Client: The target is cytidine deaminase from Endopterygota: MNPLLSHHFHLEKVPLESLDSVSQQSLQQAVKTRENAYNAYSKFKVGASVVTEDDLIFTGCNVENCTYTAICAERTAYVKAISEGHRKFKSVAVVAFQENNLTAPCGTCRQFMAEFGDVIVYIAKPTLEEVFVCRLNDLLPLRFHLD
The starting antibody Fv, numbered sequentially along each chain, is: VH: QVQLTESGPGLVAPSQSLSITCTVSGFSLKKYYVHWVRQPPGKGLEWLVVIYSNGQKYYNSALKSRLSISKDNSKSQVFLKMNSLQTDDTAMYYCARDFLMDYWGQGTTLTVSS VL: DIELTQSPATLSVTPGDSVSLSCRASQSVYIFLHWYQQKSHESPRLLIKYAKTLESGIPSRFSGSGSGTDFTLSINSVETEDFGMYFCQQNFDNSATFGGGTKLEIK

Structure prediction before any mutation:
């Protein structure tokens, strides 16, 4: 069996209330910070929260500019935490709305977050009716890394 | 078994300070949030303050200047102080557990009277 | 600050009636609206979390609905032990705001 062909992606759907308290709060904060997104060009709002190993929550929303060098919500949250001296993370929550799709982290954000280790990824719409759970490592099989 | 128990002075004169303690058992203050909520006689519930598992604190904006909260994780205790008491601070004071206040103490009565 | 307005202030009913209690938020709280029951001389008890999910041990005659700004607690066939105060509470921001309450009393 070719290992690359046998890779299993595990995306679970869980109710919000089944998560621990910091994860419930992380999703609430992602919904709240999404309201602050600056997305004049795409009109696509994203909110994100990252949880450190010390249970601190850092939030970010996407910020666009006219030269299309935008920063995603996940990287905004990570950079804020890293700027405060944090390097170890437990989870990231990503909240956005698409009618027919889930909004997973983009490839640039997946690679950025992977630099700081594996985390649980929560993906939800702002209604939080369904929370999807996976691991970051499952979103980036055979990822680029340097020793 | 999850349990919260409030203890306080019962009767305090106006202009003095309240100091009350919530003693918890059956869970860790390192993992759970604790709120203080009060209820004046015959009236509704008023949220006062929360201390998060990580020590972050958030206050009712109207009362923030008079409130402080702290905890001792090793003693399983949460402490509330309120300064400059007035007669309208007379109420039942409750502590409650977590993001969704799923467990409450029985409350302790504070009467502010001259 | 987010304000919660509960209506009516008092409901007088006979056991067996079905009732609905309203909670309105001054701005959207999405699903971060919860319901508590307080019987006479008792501490509040969590009934419904996240607008419509029953807390463990709560009878199925209780149900919640709504999202955003308009929320309803429904009791199908009120029983004598259901009389008391009902409070909605939001935790969408860093605070926890309660509504003014609805008193459910025997007619």
């Amino acid at each position: 069996m070719n290992p690359l062909l046998s890779h299993h992606f595990h995306l679970e759907k869980v109710p919000l209330e089944s998560l621990d308290s910091v994860s419930q709060q992380s999703l609430q904060q992602a919904v709240k910070t999404r309201e602050n997104a600056y997305n004049a060009y795409s009109k696509f709002k994203v909110g994100a929260s990252v949880v450190t190993e010390d249970d601190l929550i850092f939030t970010g929303c996407n910020v666009e500019n006219c030269t299309y060098t935008a920063i995603c919500a996940e990287r905004t949250a990570y950079v804020k935490a890293i700027s405060e001296g944090h390097r170890k993370f437990k989870s990231v929550a990503v909240v956005a709305f698409q009618e027919n799709n889930l909004t997973a982290p983009c490839g640039t954000c997946r690679q950025f977050m992977a630099e700081f280790g594996d985390v649980i990824v929560y993906i939800a719409k702002p209604t939080l009716e369904e929370v999807f759970v996976c691991r970051l490592n499952d979103l980036l099989p055979l990822r680029f890394h340097l020793d | 078994q999850v349990q919260l128990t409030e203890s306080g002075p019962g009767l305090v004169a106006p202009s003095q300070s309240l100091s009350i303690t919530c003693t918890v058992s059956g869970f860790s203050l390192k993992k759970y949030y604790v709120h203080w909520v009060r209820q004046p006689p015959g009236k509704g519930l008023e949220w006062l303050v929360v201390i998060y598992s990580n020590g972050q604190k958030y206050y009712n904006s109207a009362l923030k200047s008079r409130l402080s909260i702290s905890k001792d994780n090793s003693k399983s205790q949460v402490f509330l102080k309120m300064n400059s008491l007035q007669t309208d601070d007379t109420a039942m004071y409750y502590c409650a557990r977590d993001f969704l206040m799923d467990y409450w103490g029985q409350g302790t009565t504070l009467t502010v009277s001259s | 600050d987010i304000e919660l307005t509960q209506s009516p202030a008092t409901l007088s009913v006979t056991p067996g009636d079905s009732v609905s209690l309203s909670c309105r938020a001054s701005q959207s709280v999405y699903i971060f609206l919860h319901w508590y029951q307080q019987k006479s001389h008792e501490s509040p008890r969590l009934l419904i979390k996240y607008a419509k999910t029953l807390e463990s041990g709560i009878p199925s005659r209780f149900s919640g609905s709504g999202s955003g700004t308009d929320f309803t607690l429904s009791i199908n066939s009120v029983e004598t032990e259901d009389f008391g105060m009902y409070f909605c509470q939001q935790n969408f921001d860093n605070s926890a705001t309660f509504g003014g309450g609805t008193k459910l009393e025997i007619k």

Consultant: Every structure and binding outcome discussed here is a computational prediction, not a measurement.

Client: What is the predicted effect of heavy N54S with light A96S?

Consultant: Enhanced binding. In CDR-H2, heavy Asn54 hydrogen-bonds to the backbone of target Asp55 and touches target Leu56. The smaller serine gives up that bond but rests against both residues, while neighbouring heavy Ser53 gains a hydrogen bond to Asp55. Light position 96 makes no lasting contact either way. Both swaps enter the parent sequence, though their shares are unclear.

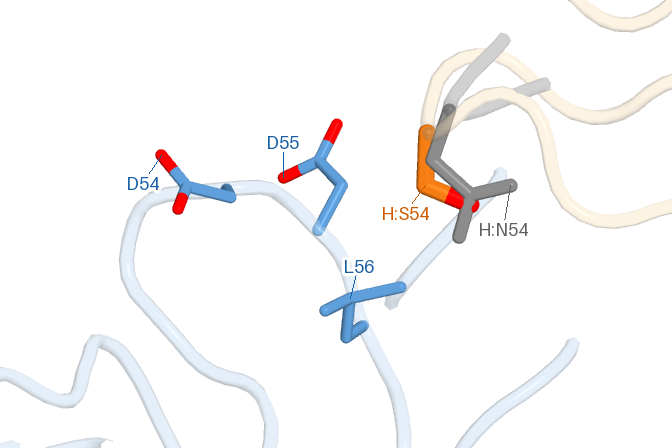
Heavy N54S near target Asp54, Asp55 and Leu56, with the old side chain gray, the new one orange and target residues blue. Here and below, any dashes link polar atoms that lie close in one sampled model; the discussion ignores those that don't recur across predictions.

Client: Is heavy Y33H with light F32Y expected to be beneficial, detrimental or neutral?

Consultant: Strongly detrimental. In the parent sequence, heavy Tyr33 lies against target Ser21 and Gln25, hydrogen-bonding to the latter, and light Phe32 meets target Gln28 and Leu128. The variant cannot be placed reliably on the target. Histidine's smaller ring or tyrosine's added hydroxyl could be responsible.

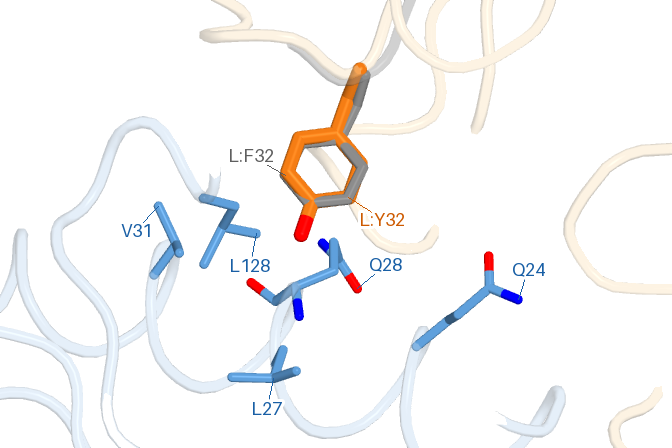
Light F32Y among target Gln24, Leu27, Gln28, Val31 and Leu128.

Client: Does heavy Y52V with light Y30K compromise predicted binding?

Consultant: Yes, severely. Heavy Tyr52 touches and hydrogen-bonds to target Gln25. Light Tyr30, in CDR-L1, covers target Val31 and Pro126 and hydrogen-bonds to Glu35. With both rings gone, no dependable complex emerges. Lysine could in principle pair with Glu35, but neither replacement offers a broad, flat face.

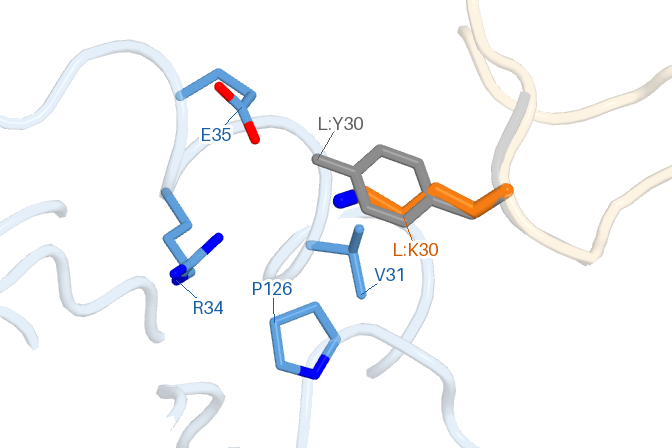
Light Y30K laid onto the earlier design's pose, near target Val31, Arg34, Glu35 and Pro126.

Client: Is heavy S54N bad news for modelled binding?

Consultant: Yes, it's bad news. Asparagine recovers its bond to the backbone of target Asp55, but heavy Ser53 loses its own bond to Asp55, and heavy Tyr33 loses contact with target Ser21. Since light Ser96 stays, this isolates serine as the better residue at heavy 54, perhaps because it lets its neighbours settle against the target.

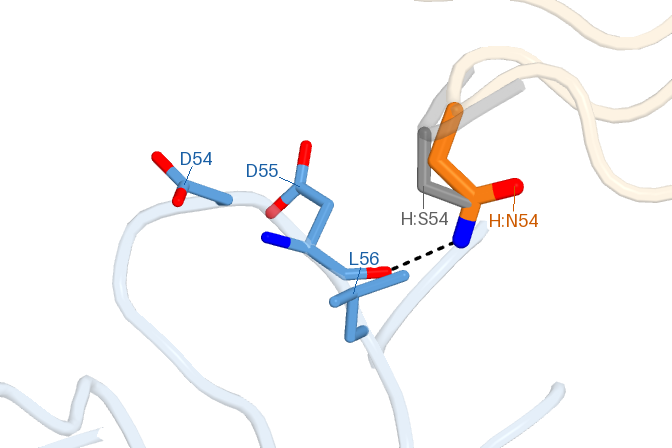
Heavy S54N beside target Asp54, Asp55 and Leu56.

Client: Summarise the predicted consequence of heavy F99G with light F32R.

Consultant: Greatly reduced binding. Heavy Phe99, in CDR-H3, lies across target Gln24, Gln25 and Gln28 on a helix, and light Phe32 also meets Gln28, along with Leu128. Glycine removes one side chain, arginine puts a charge in place of the other, and the binding arrangement becomes uncertain. Glutamines are polar, but their methylenes and flat amides can make a good seat for rings.

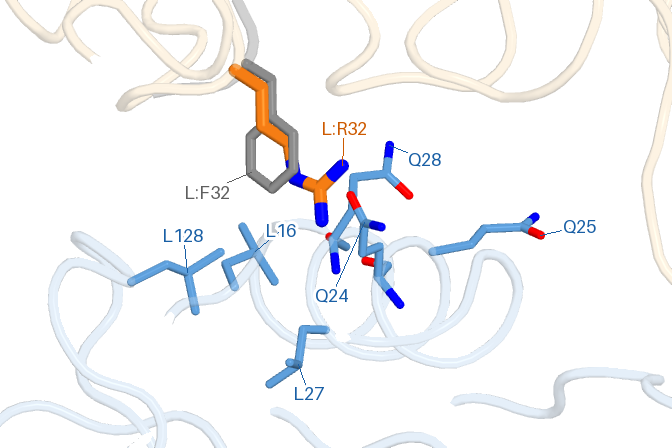
Light F32R laid onto the earlier design's pose, near target Leu16, Gln24, Gln25, Leu27, Gln28 and Leu128.

Client: Which label do the predictions give heavy S53T?

Consultant: Beneficial, by a wide margin. Serine and threonine both hydrogen-bond to target Asp55, so the contacts don't explain the gain. Threonine's extra methyl may help hold the hydroxyl in position. Heavy Thr53 joins the parent sequence.

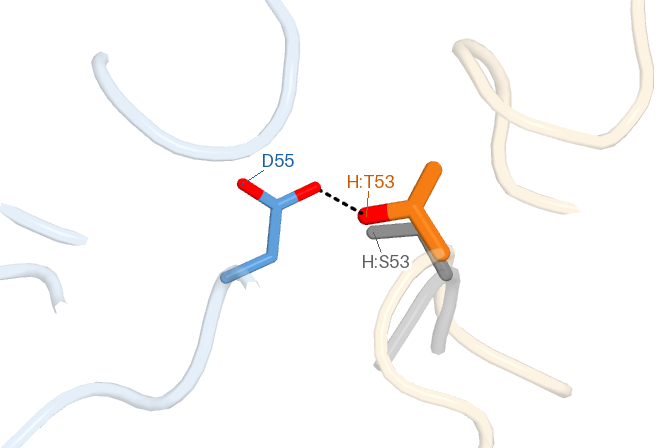
Heavy S53T next to target Asp55.

Client: Does heavy F99D with light Y50L weaken modelled binding?

Consultant: Yes, drastically. Heavy Phe99 spans target Ser21, Gln24, Gln25 and Gln28, while light Tyr50, in CDR-L2, rests on target Leu16 and Glu17 and hydrogen-bonds to Gln24. The variant finds no convincing fit. Aspartate would be costly to bury, and leucine cannot make the hydrogen bond, so either swap may be to blame.

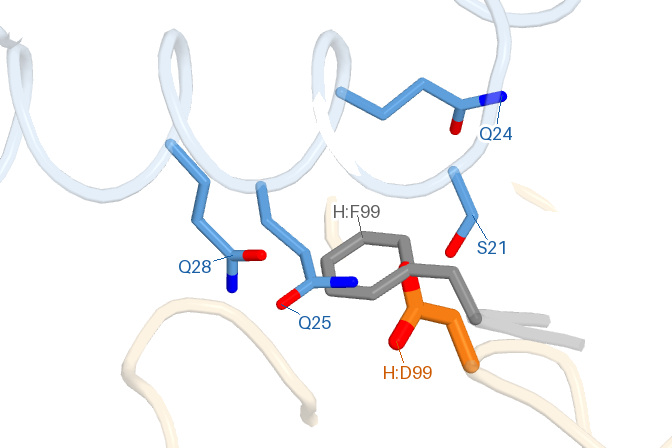
Heavy F99D facing target Ser21, Gln24, Gln25 and Gln28.

Client: Is heavy Y33F with light T53V bad news in the predictions?

Consultant: No, it's good news. Heavy Phe33 keeps the ring against target Ser21 and Gln25 but drops the hydrogen bond to Gln25, as does heavy Tyr52. Light Thr53 only grazes target Glu17, whereas the similarly shaped valine sits against it. Nonpolar fit may matter more here than those bonds. The parent sequence takes both swaps, with neither credited alone.

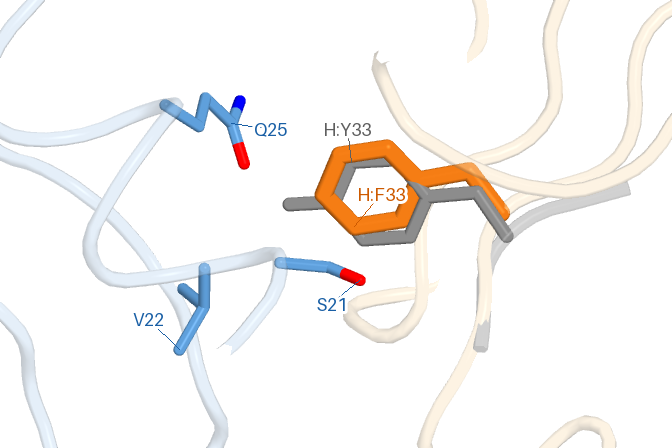
Heavy Y33F beside target Ser21, Val22 and Gln25.

Client: What is light K52N expected to do to binding?

Consultant: Reduce it sharply. Light Lys52 forms a salt bridge with Glu129 on a target loop. Asparagine is shorter and uncharged, and with it the predicted complex is unreliable. That suggests positive charge or reach matters beside this acidic residue.

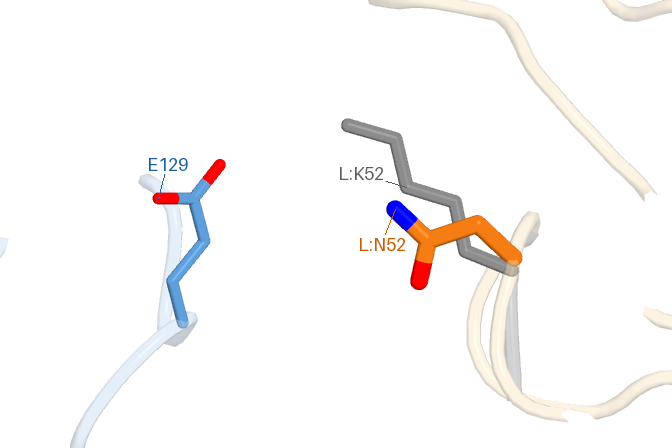
Light K52N laid onto the earlier design's pose, near target Glu129.

Client: How would you label the prediction for light I31N?

Consultant: Highly detrimental. Light Ile31 makes a hydrophobic contact with target Leu128, and the asparagine variant has no well-defined position on the target. A short polar side chain probably offers too little nonpolar surface to that leucine.

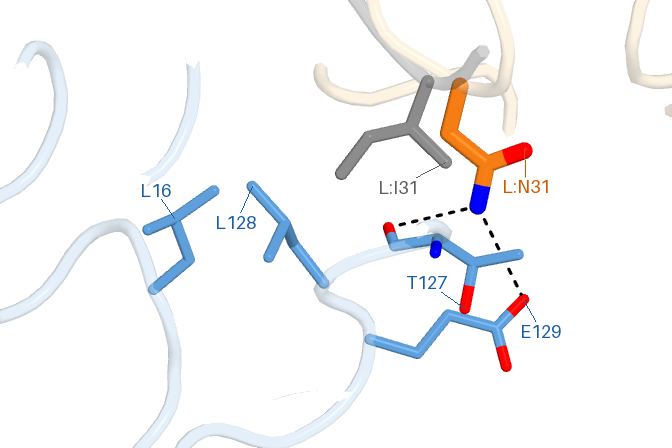
Light I31N near target Leu16, Thr127, Leu128 and Glu129.

Client: Does light I31R compromise predicted binding?

Consultant: No, it's an improvement. Arginine keeps isoleucine's contact with target Leu128 and adds a hydrogen bond to that residue's backbone. Unlike asparagine, it has a long hydrocarbon stem, which probably preserves the packing while delivering a polar tip. Light Arg31 is carried forward.

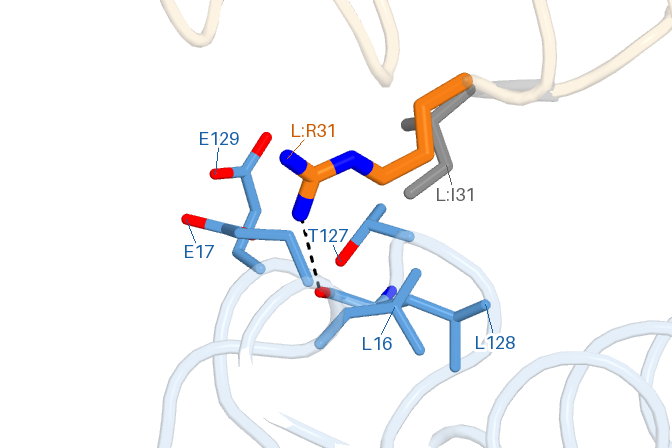
Light I31R near target Leu16, Glu17, Thr127, Leu128 and Glu129.

Client: Is light F92S with light D93Q bad news for computed binding?

Consultant: Yes, very bad news. In CDR-L3, light Phe92 covers target Val31, Lys32 and Glu35 and hydrogen-bonds through its backbone to Gln28, while light Asp93 forms a salt bridge with Lys32. The swaps remove a ring and a charge together, leaving no trustworthy binding geometry and no way to separate their effects.

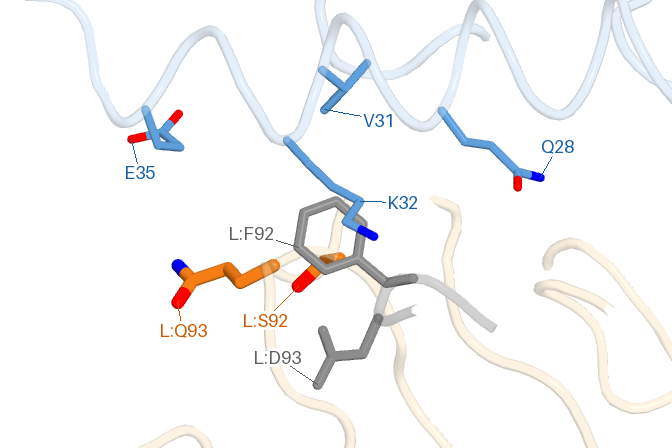
Light F92S and D93Q facing target Gln28, Val31, Lys32 and Glu35.

Client: What is the predicted consequence of heavy F33S with light Y30Q?

Consultant: Much weaker binding. Heavy Phe33 rests on target Ser21 and Gln25, and light Tyr30 touches target Val31, Glu35 and Pro126, hydrogen-bonding to Glu35. With smaller polar residues at both sites, the placement is unresolved. Lost ring packing is a plausible cause, at either site or both.

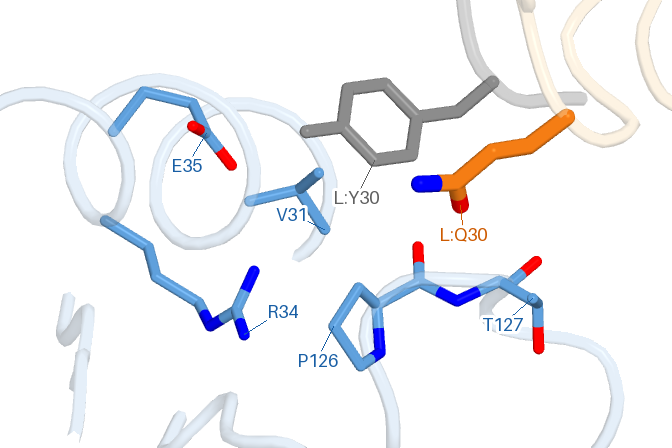
Light Y30Q near target Val31, Arg34, Glu35, Pro126 and Thr127.

Client: Is heavy Y58D with heavy L100V predicted to be beneficial, detrimental or neutral?

Consultant: Beneficial. Heavy position 58 has no persistent target contact before or after, and heavy Leu100 merely brushes target Gln24, a contact valine gives up. Elsewhere, the backbone of heavy Lys31 gains a hydrogen bond to target Ser21, while light Asn94 loses one to target Gln29. These contacts don't clearly account for the gain, which may be indirect. Both swaps are kept.

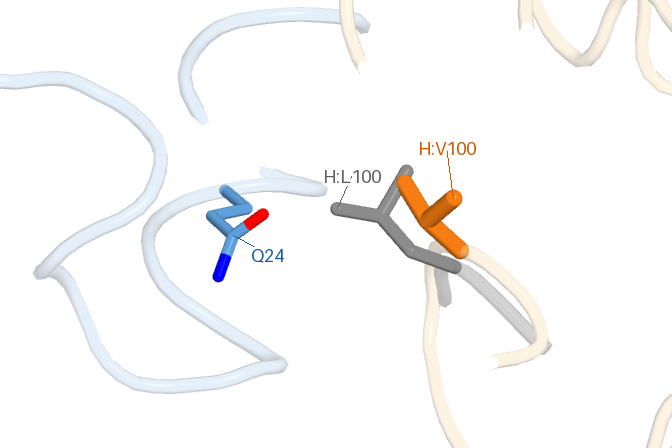
Heavy L100V near target Gln24.

Client: Does light Y30N compromise modelled binding relative to the parent sequence?

Consultant: Yes, heavily. Light Tyr30 supplies a ring against target Val31, Glu35 and Pro126, plus a hydrogen bond to Glu35. Asparagine can hydrogen-bond but probably lacks the reach and surface, and no credible complex is predicted. This swap alone shows the position's importance, consistent with the paired variants carrying lysine or glutamine there.

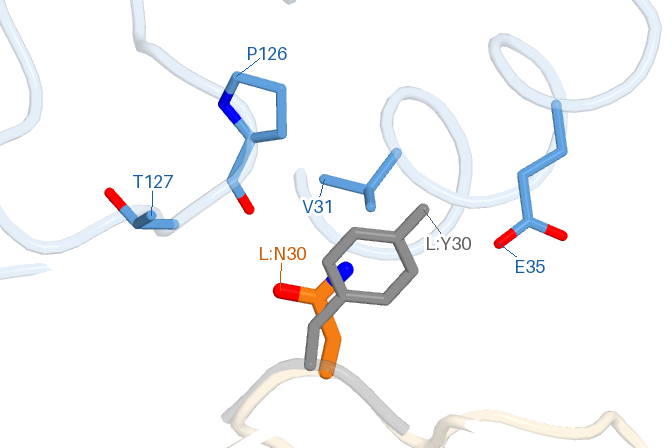
Light Y30N laid onto the earlier design's pose, near target Val31, Glu35, Pro126 and Thr127.

Client: Which design comes out best overall?

Consultant: The one carrying heavy Y33F, S53T, N54S, Y58D and L100V with light I31R, T53V and A96S. Its predicted binding is far better than the starting design's, and its interface is modelled with confidence.

Its sequence is: VH: QVQLTESGPGLVAPSQSLSITCTVSGFSLKKYFVHWVRQPPGKGLEWLVVIYTSGQKDYNSALKSRLSISKDNSKSQVFLKMNSLQTDDTAMYYCARDFVMDYWGQGTTLTVSS VL: DIELTQSPATLSVTPGDSVSLSCRASQSVYRFLHWYQQKSHESPRLLIKYAKVLESGIPSRFSGSGSGTDFTLSINSVETEDFGMYFCQQNFDNSSTFGGGTKLEIK

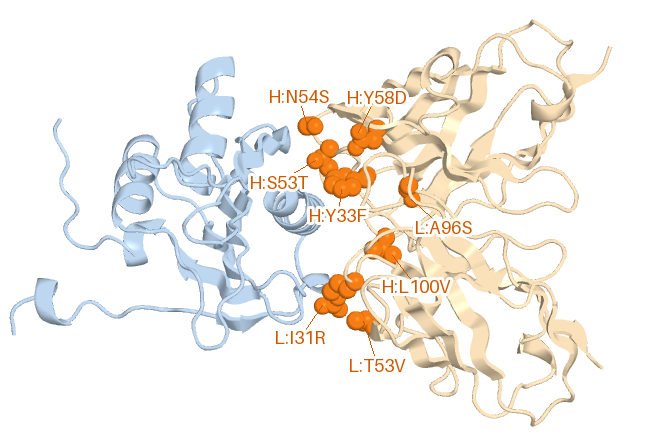
The whole final complex, with the target pale blue, the binder pale orange and side chains that differ from the start as orange spheres.

Client: What does this target want from a binder?

Consultant: The predictions favor aromatic rings along the target helix from Ser21 to Glu35. Heavy Phe33, Tyr52 and Phe99 gather around target Gln25, light Tyr50 and Phe32 meet Gln24 and Gln28 respectively, and light Phe92 and Tyr30 cover Val31 and Glu35. The evidence is clearest for light Tyr30, since the other rings change only in paired swaps.

At the target's loops, they favor light Arg31 for both packing and hydrogen bonding at Leu128, and light Lys52 near Glu129, although that salt bridge is not an evident contact in the final model. Near target Asp55, they favor compact hydroxyl residues, heavy Thr53 and Ser54. Acidic light Asp93 complements target Lys32, though its contribution is not isolated.

They disfavor trading the rings for small or charged side chains, and placing asparagine at light 30, 31 or 52 or heavy 54. A hydrogen bond appears most useful when it comes without sacrificing the surrounding fit.